Our target is the N-terminal SAM-like domain of a bacterial phage integrase.

Target sequence: MQDDVYDKASEEIRTANALVLDEFGRWLEESKLSENTISNHVSNIDFYINEFLLYEELTTPEEGMFKVGGFLGFWFIKKAMWASAASLKSCAASLKKFYTFMADKGRVDKEDLRLMKREIKADMPEWLATLARYDDPDTDLDDVWVY

Starting nanobody, numbered sequentially along the chain: QVQLVESGGGLVQAGDSLRLSCAASGRTIRYYDVGWFRQALGKEREFVAVINFNGGSTYYTDSVKGRFTISRDNAKNTVYLQMNSLKPEDTAVYYCARQRAGLKGPLIGPEDYDYWGQGTQVTVSS

Computed backbone of the complex, before any changes:
Amino acid sequence: MQDDVYDKASEEIRTANALVLDEFGRWLEESKLSENTISNHVSNIDFYINEFLLYEELTTPEEGMFKVGGFLGFWFIKKAMWASAASLKSCAASLKKFYTFMADKGRVDKEDLRLMKREIKADMPEWLATLARYDDPDTDLDDVWVY
Amino acid sequence: QVQLVESGGGLVQAGDSLRLSCAASGRTIRYYDVGWFRQALGKEREFVAVINFNGGSTYYTDSVKGRFTISRDNAKNTVYLQMNSLKPEDTAVYYCARQRAGLKGPLIGPEDYDYWGQGTQVTVSS
Repeated sequence: MQDDVYDKASEEIRTANALVLDEFGRWLEESKLSENTISNHVSNIDFYINEFLLYEELTTPEEGMFKVGGFLGFWFIKKAMWASAASLKSCAASLKKFYTFMADKGRVDKEDLRLMKREIKADMPEWLATLARYDDPDTDLDDVWVY
Repeated sequence: QVQLVESGGGLVQAGDSLRLSCAASGRTIRYYDVGWFRQALGKEREFVAVINFNGGSTYYTDSVKGRFTISRDNAKNTVYLQMNSLKPEDTAVYYCARQRAGLKGPLIGPEDYDYWGQGTQVTVSS
């Protein structure tokens, strides 16, 4: 009974996410971006809104704008098998593009978007350092995330 | 959630041709690479072919080069595998699969894919 309610709510969000991703892809196609860049942005945001935001909670893309730091600074580093400096920077670029699209459609607040972009810029060096510590075989895992 | 449905399998004789289809529903696959794998009875699933998201590049396992052609029609949300000059060794269940979200790479291993079809049986008799 509880599992059925959760599963239906998850399916509803995933259905809405599929429409958002299709709209995002079309919005990107109106720009001068290469097809490969567009494919990368859509693929990265699919991972964010469907794998990360729905991992243990039912979080909408709108709510997800406030979880970007936890994703880039912790979850992606720990959970994505392909995580690298390049892929982390690629995801950050995609998140900035996606939430710009969401703001253009009136789905997130433009001031909140500005703050999210400032967080990414300010924290990116520490996120890259955290990734480097996580990948270093000489680092104690207790030392990767410093409080 | 994307669903992939293979069709076009069947029983044929050596030398015949078949065309497999992989139709996607629920979500578009136009931004994703798509691969074909096959699994013969008692064997592990093996890579057959992959096509990139816009059809600009393809890659094949050695045993099917020159005989199989992978293609896609993004307007129909569908990927195809044209199989010519079929051999008994081609007998297997054929699966299509979509590139794992967020991943870029050679995409020749099953772990590189996040959604799989149910499979379609191809049987080639001598």

Every structure and outcome here is a computer prediction, and nothing has been measured.

## Candidate 1: positions 30 and 31

We begin with R30→Y and Y31→Q in the binder's CDR1 loop, and predicted binding is far weaker. In the parent, for now our starting design, R30 forms a salt bridge with target E29. Y31 rests against target G25, I38, S39 and V42, hydrogen bonding to E29 and, through its backbone, to S39. The model cannot place the variant reliably. Losing a charge and an aromatic ring together is a plausible cause, and we keep the parent.

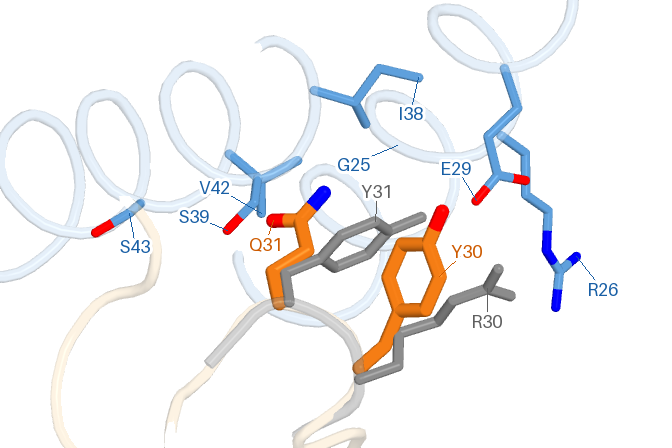
R30→Y and Y31→Q overlaid on the parent's pose, with old side chains gray, new ones orange and target residues, including E29, I38 and V42, blue. In every panel, a dashed line is a polar contact in that particular model; the description keeps to bonds found in a majority of the models.

## Candidate 2: positions 31 and 98

With Y31→P and R98→G, the nanobody is much less likely to bind, by the model. Proline removes the ring and constrains the backbone, while glycine removes a CDR3 salt bridge to target D46. No dependable complex emerges, and either loss could be responsible.

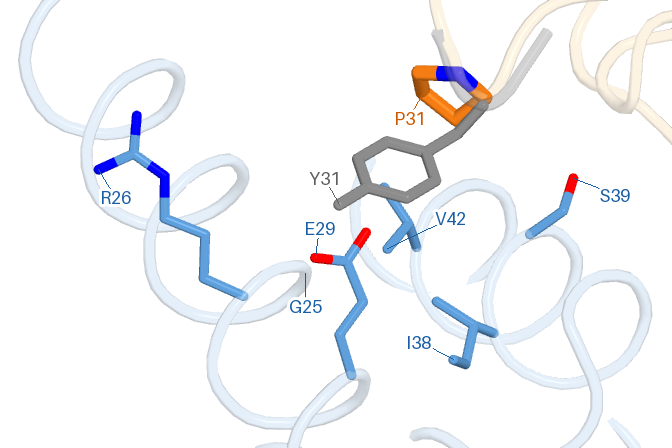
Y31→P on the parent's pose, near target E29, I38, S39 and V42.

## Candidate 3: positions 30 and 102

Next come R30→S and G102→S, and predicted binding weakens sharply. Serine cannot replace the salt bridge to target E29. Over in CDR3, the parent's G102 makes backbone hydrogen bonds to target S43 and W82. The variant's placement is uncertain, so we cannot tell whether those survive.

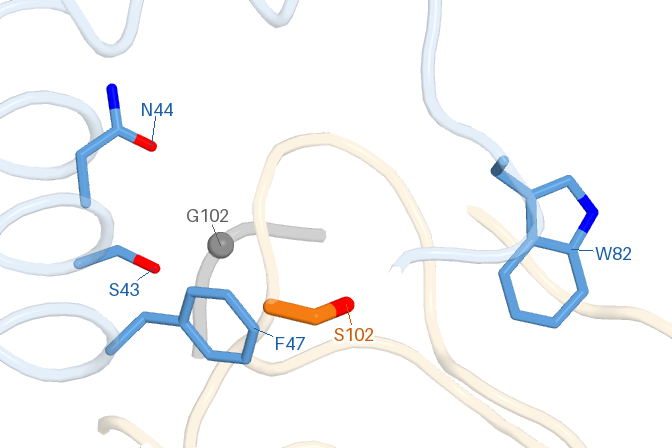
G102→S beside target S43, N44, F47 and W82.

## Candidate 4: positions 27 and 31

What about R27→N with Y31→H? The model finds binding far less likely and settles on no clear arrangement. The parent's R27, in CDR1, touches target A18 and pairs with the negative charge of D46. Asparagine is shorter and neutral, and histidine offers a smaller, more polar ring to target I38 and V42. Both edits may contribute.

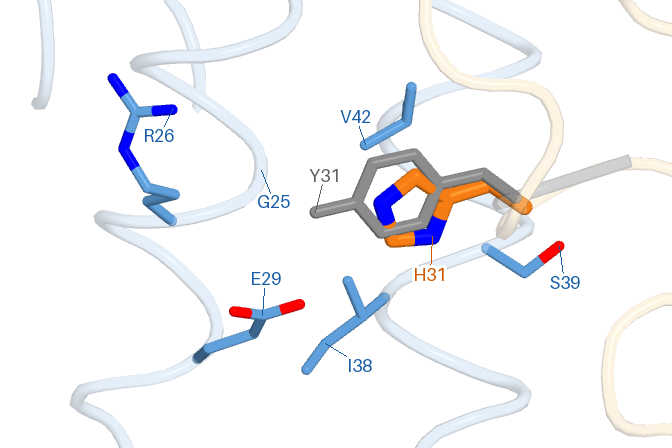
Y31→H among target G25, E29, I38 and V42.

## Candidate 5: positions 102 and 104

Two CDR3 edits, G102→N and K104→N, give weaker predicted binding. We add a polar side chain where glycine's backbone meets target S43 and W82, and shorten the one lying against target N40. Without a trustworthy pose, the contacts cannot tell us which matters.

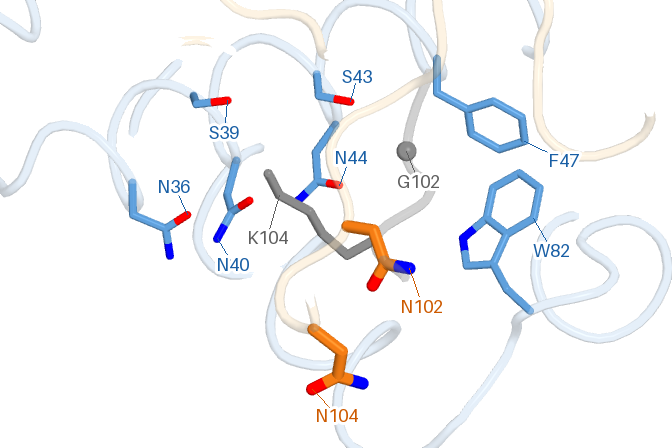
G102→N and K104→N superimposed on the parent's pose, with target N40, S43 and W82.

## Candidate 6: position 101

Now a single edit, A101→H, and predicted binding is much weaker. In the parent, this CDR3 alanine tucks its methyl group against target D46 and F47. The variant finds no convincing fit, which suggests there is too little room here for a ring.

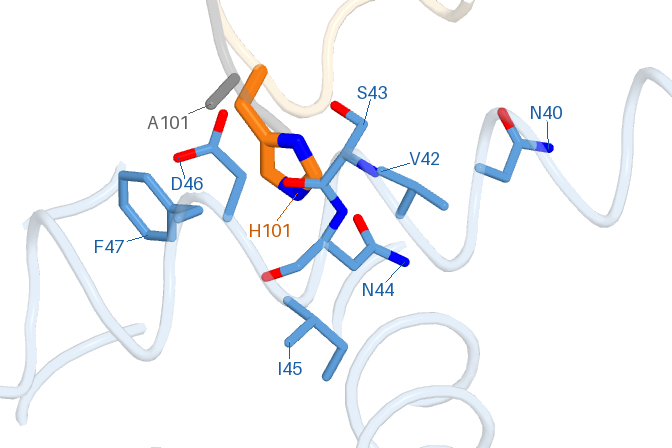
A101→H laid onto the parent's pose, near target S43, D46 and F47.

## Candidate 7: positions 53 and 103

Combining F53→K and L103→W makes binding far less likely, by the model. The parent's F53, in CDR2, lies across target E35, N36 and S39, while L103 in CDR3 meets target W82. You might expect lysine to suit the acidic E35, but it gives up a flat packing surface, and tryptophan adds considerable bulk. With the pose unresolved, both explanations remain guesses.

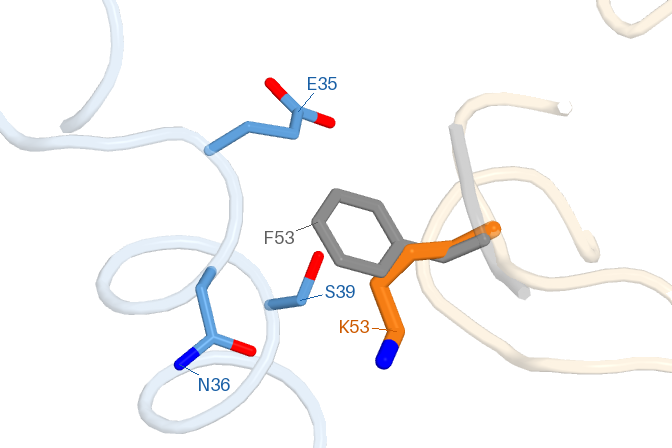
F53→K facing target E35, N36 and S39.

## Candidate 8: positions 101 and 103

For A101→L with L103→M, predicted binding is again far weaker. Methionine changes the side chain facing target W82, and leucine puts a branched group where alanine fits against target D46 and F47. We have no reliable structure, but crowding at 101 would agree with the histidine result.

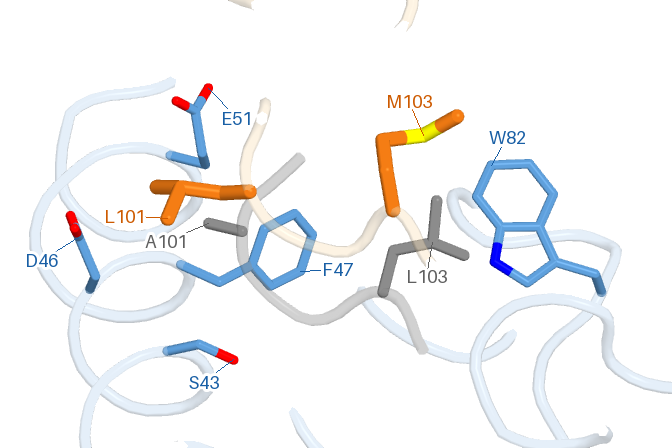
A101→L and L103→M with target D46, F47 and W82.

## Candidate 9: positions 31 and 106

Here we have Y31→W and P106→L, and predicted binding is stronger. Tryptophan keeps tyrosine's contacts with target I38, S39 and V42, including the backbone hydrogen bond. It gives up target G25 and the hydrogen bond to E29, and instead lies against E29 and E35.

The neighbors adjust too. Binder R30 moves its salt bridge from target E29 to E35, binder Y32 picks up target V42, and binder R100 leaves target W82. Position 106, in CDR3, has no lasting contact before or after, so the broader ring is the likelier explanation, though nothing isolates it. Both edits go into the new parent.

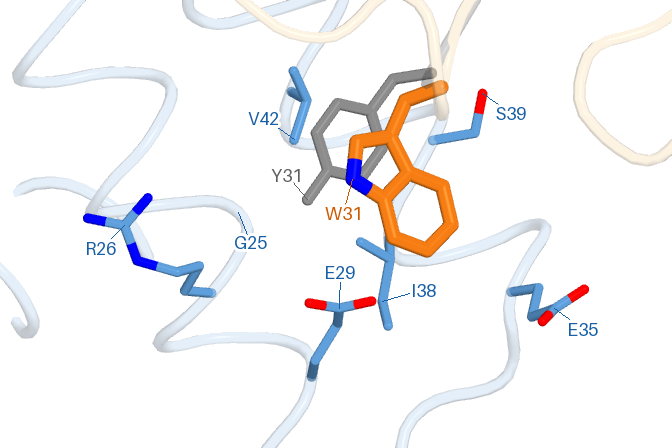
Y31→W against target E29, E35, I38, S39 and V42.

## Candidate 10: position 108

On its own, I108→T makes the nanobody more likely to bind, by the model. Neither isoleucine nor the smaller, polar threonine makes sustained contact with the target from this CDR3 position, so the contacts do not explain the gain. We carry the edit forward.

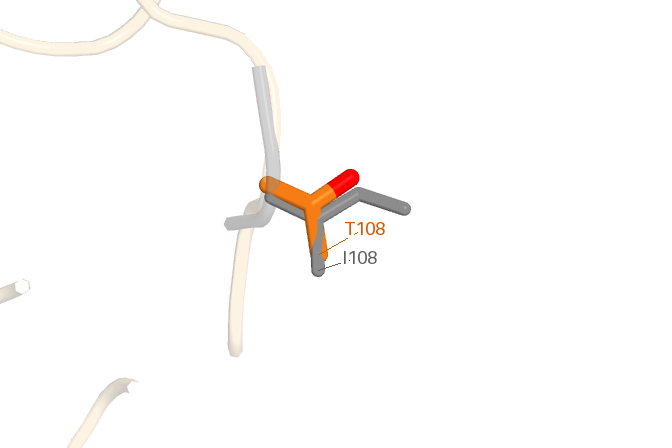
I108→T, with no target residue close enough to draw.

## Candidate 11: positions 28 and 102

Add T28→I and G102→T, and predicted binding strengthens. T102 keeps the backbone hydrogen bond to target S43 and loses the one to W82, but now has a side chain to press against target F47 and W82. So glycine is not essential here.

In CDR1, position 28 only grazes the target, at D22 before and A18 after. Binder R27 leaves A18 for a salt bridge with target D22, also approaching the target's positive R26. The added packing against aromatic rings may be what helps, but we cannot separate the edits. This becomes the parent.

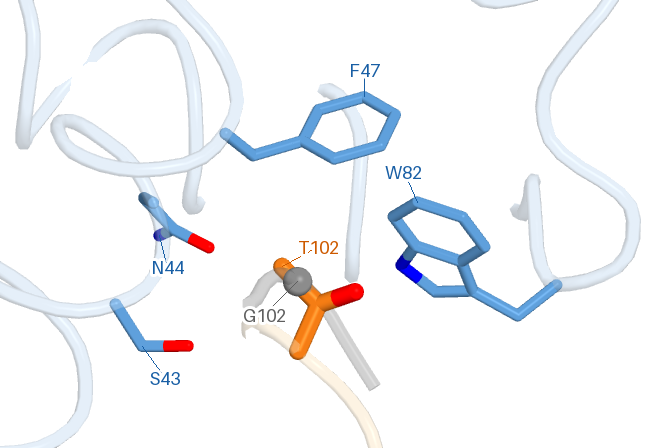
G102→T next to target S43, N44, F47 and W82.

## Candidate 12: positions 30 and 102

R30→V together with T102→R leaves predicted binding weaker. R102 retains threonine's contacts, adds packing with target S43 and N44, and hydrogen bonds to N44. Valine, however, loses the salt bridge to target E35 and makes no lasting contact. That loss may outweigh the gains, or arginine may be costly to bury beside aromatic rings. The parent stays.

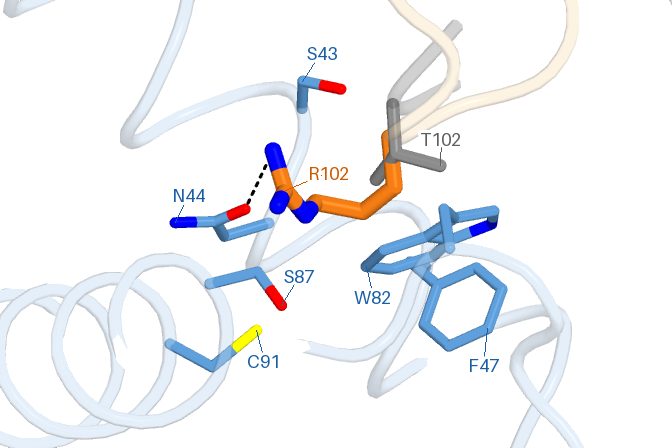
T102→R amid target S43, N44, F47 and W82.

## Candidate 13: position 101

With A101→M alone, the model rates binding much less likely. Methionine still touches target F47 but exchanges D46 for S43, and binder T102 loses its backbone hydrogen bond to S43. A new salt bridge from binder R100 to target E51 does not compensate. The longer side chain probably displaces the loop, consistent with histidine and leucine here.

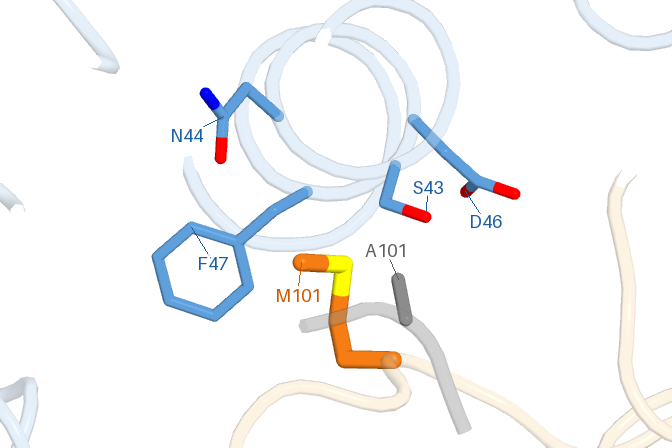
A101→M beside target S43, N44, D46 and F47.

## Candidate 14: positions 31 and 32

Take W31→K and Y32→V: predicted binding is far weaker, with no well-defined complex. In the parent, W31 covers target I38 and V42, while Y32 leans on V42 and D46 and hydrogen bonds to D46. Flexible lysine and small valine probably cannot replace those two rings, and valine has no hydroxyl to offer.

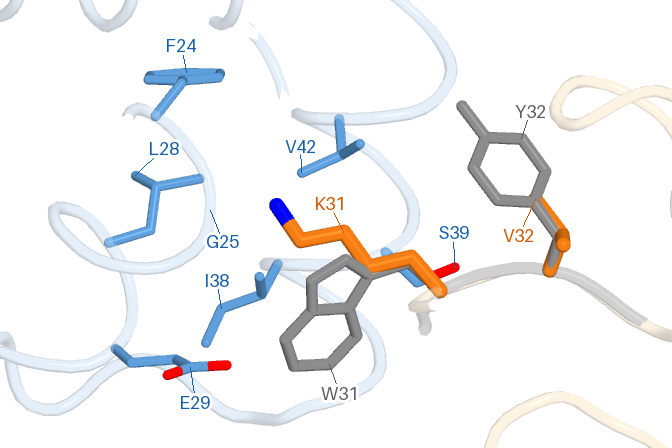
W31→K and Y32→V set on the parent's pose, near target E29, I38, S39 and V42.

## Candidate 15: positions 27 and 102

After R27→K and T102→I, binding is far less likely, by the model. Lysine keeps the positive charge and still touches target D22, yet loses the parent's salt bridges to D22 and E29. Isoleucine preserves threonine's contacts and also reaches target N44 and F76. The missing salt bridges are a reasonable suspect, although extra bulk at 102 could also hurt.

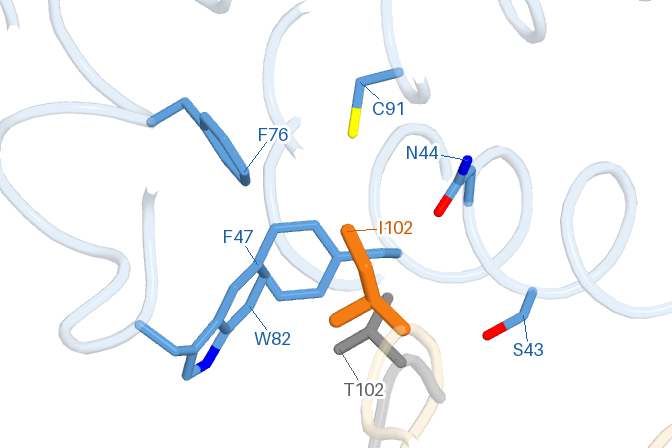
T102→I surrounded by target N44, F47, F76 and W82.

## Candidate 16: positions 30 and 53

The pair R30→F and F53→G gives much weaker predicted binding. Phenylalanine cannot form a salt bridge with target E35, and glycine has no side chain to lay across E35, N36 and S39. Loosening two holds on the same stretch of helix may be why the model cannot position this variant. Neither edit is kept.

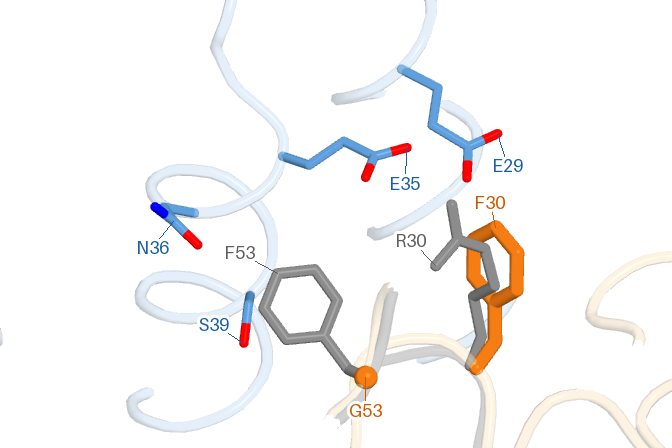
R30→F and F53→G overlaid on the parent's pose, with target E29, E35, N36 and S39.

## What this target wants

The best design is candidate 11, which carries T28→I, Y31→W, G102→T, P106→L and I108→T. Its predicted binding is far stronger than the starting nanobody's, and the model is confident of the interface.

Final sequence: QVQLVESGGGLVQAGDSLRLSCAASGRIIRWYDVGWFRQALGKEREFVAVINFNGGSTYYTDSVKGRFTISRDNAKNTVYLQMNSLKPEDTAVYYCARQRATLKGLLTGPEDYDYWGQGTQVTVSS

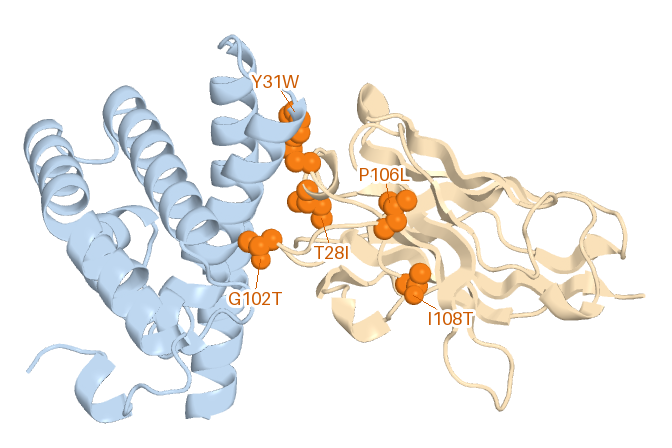
The whole final complex, with the target pale blue, the binder pale orange and side chains that differ from the start as orange spheres.

So what do the predictions favor on this largely helical, acidic surface? They favor aromatic rings on the binder: W31 over target I38 and V42, Y32 at D46, and F53 across E35, N36 and S39. Around these, they favor arginines, with binder R27 pairing with target D22 and E29, R30 with E35, and R98 with D46. The evidence for these positions comes from paired edits, so their individual weights remain uncertain.

In CDR3, the predictions favor a tiny alanine at 101 and threonine at 108, away from the interface. A compact threonine at 102 appears to suit target F47 and W82 while its backbone holds S43. By the model, the things to avoid are enlarging position 101, stripping away the aromatic rings, and trading arginine salt bridges for extra contacts elsewhere.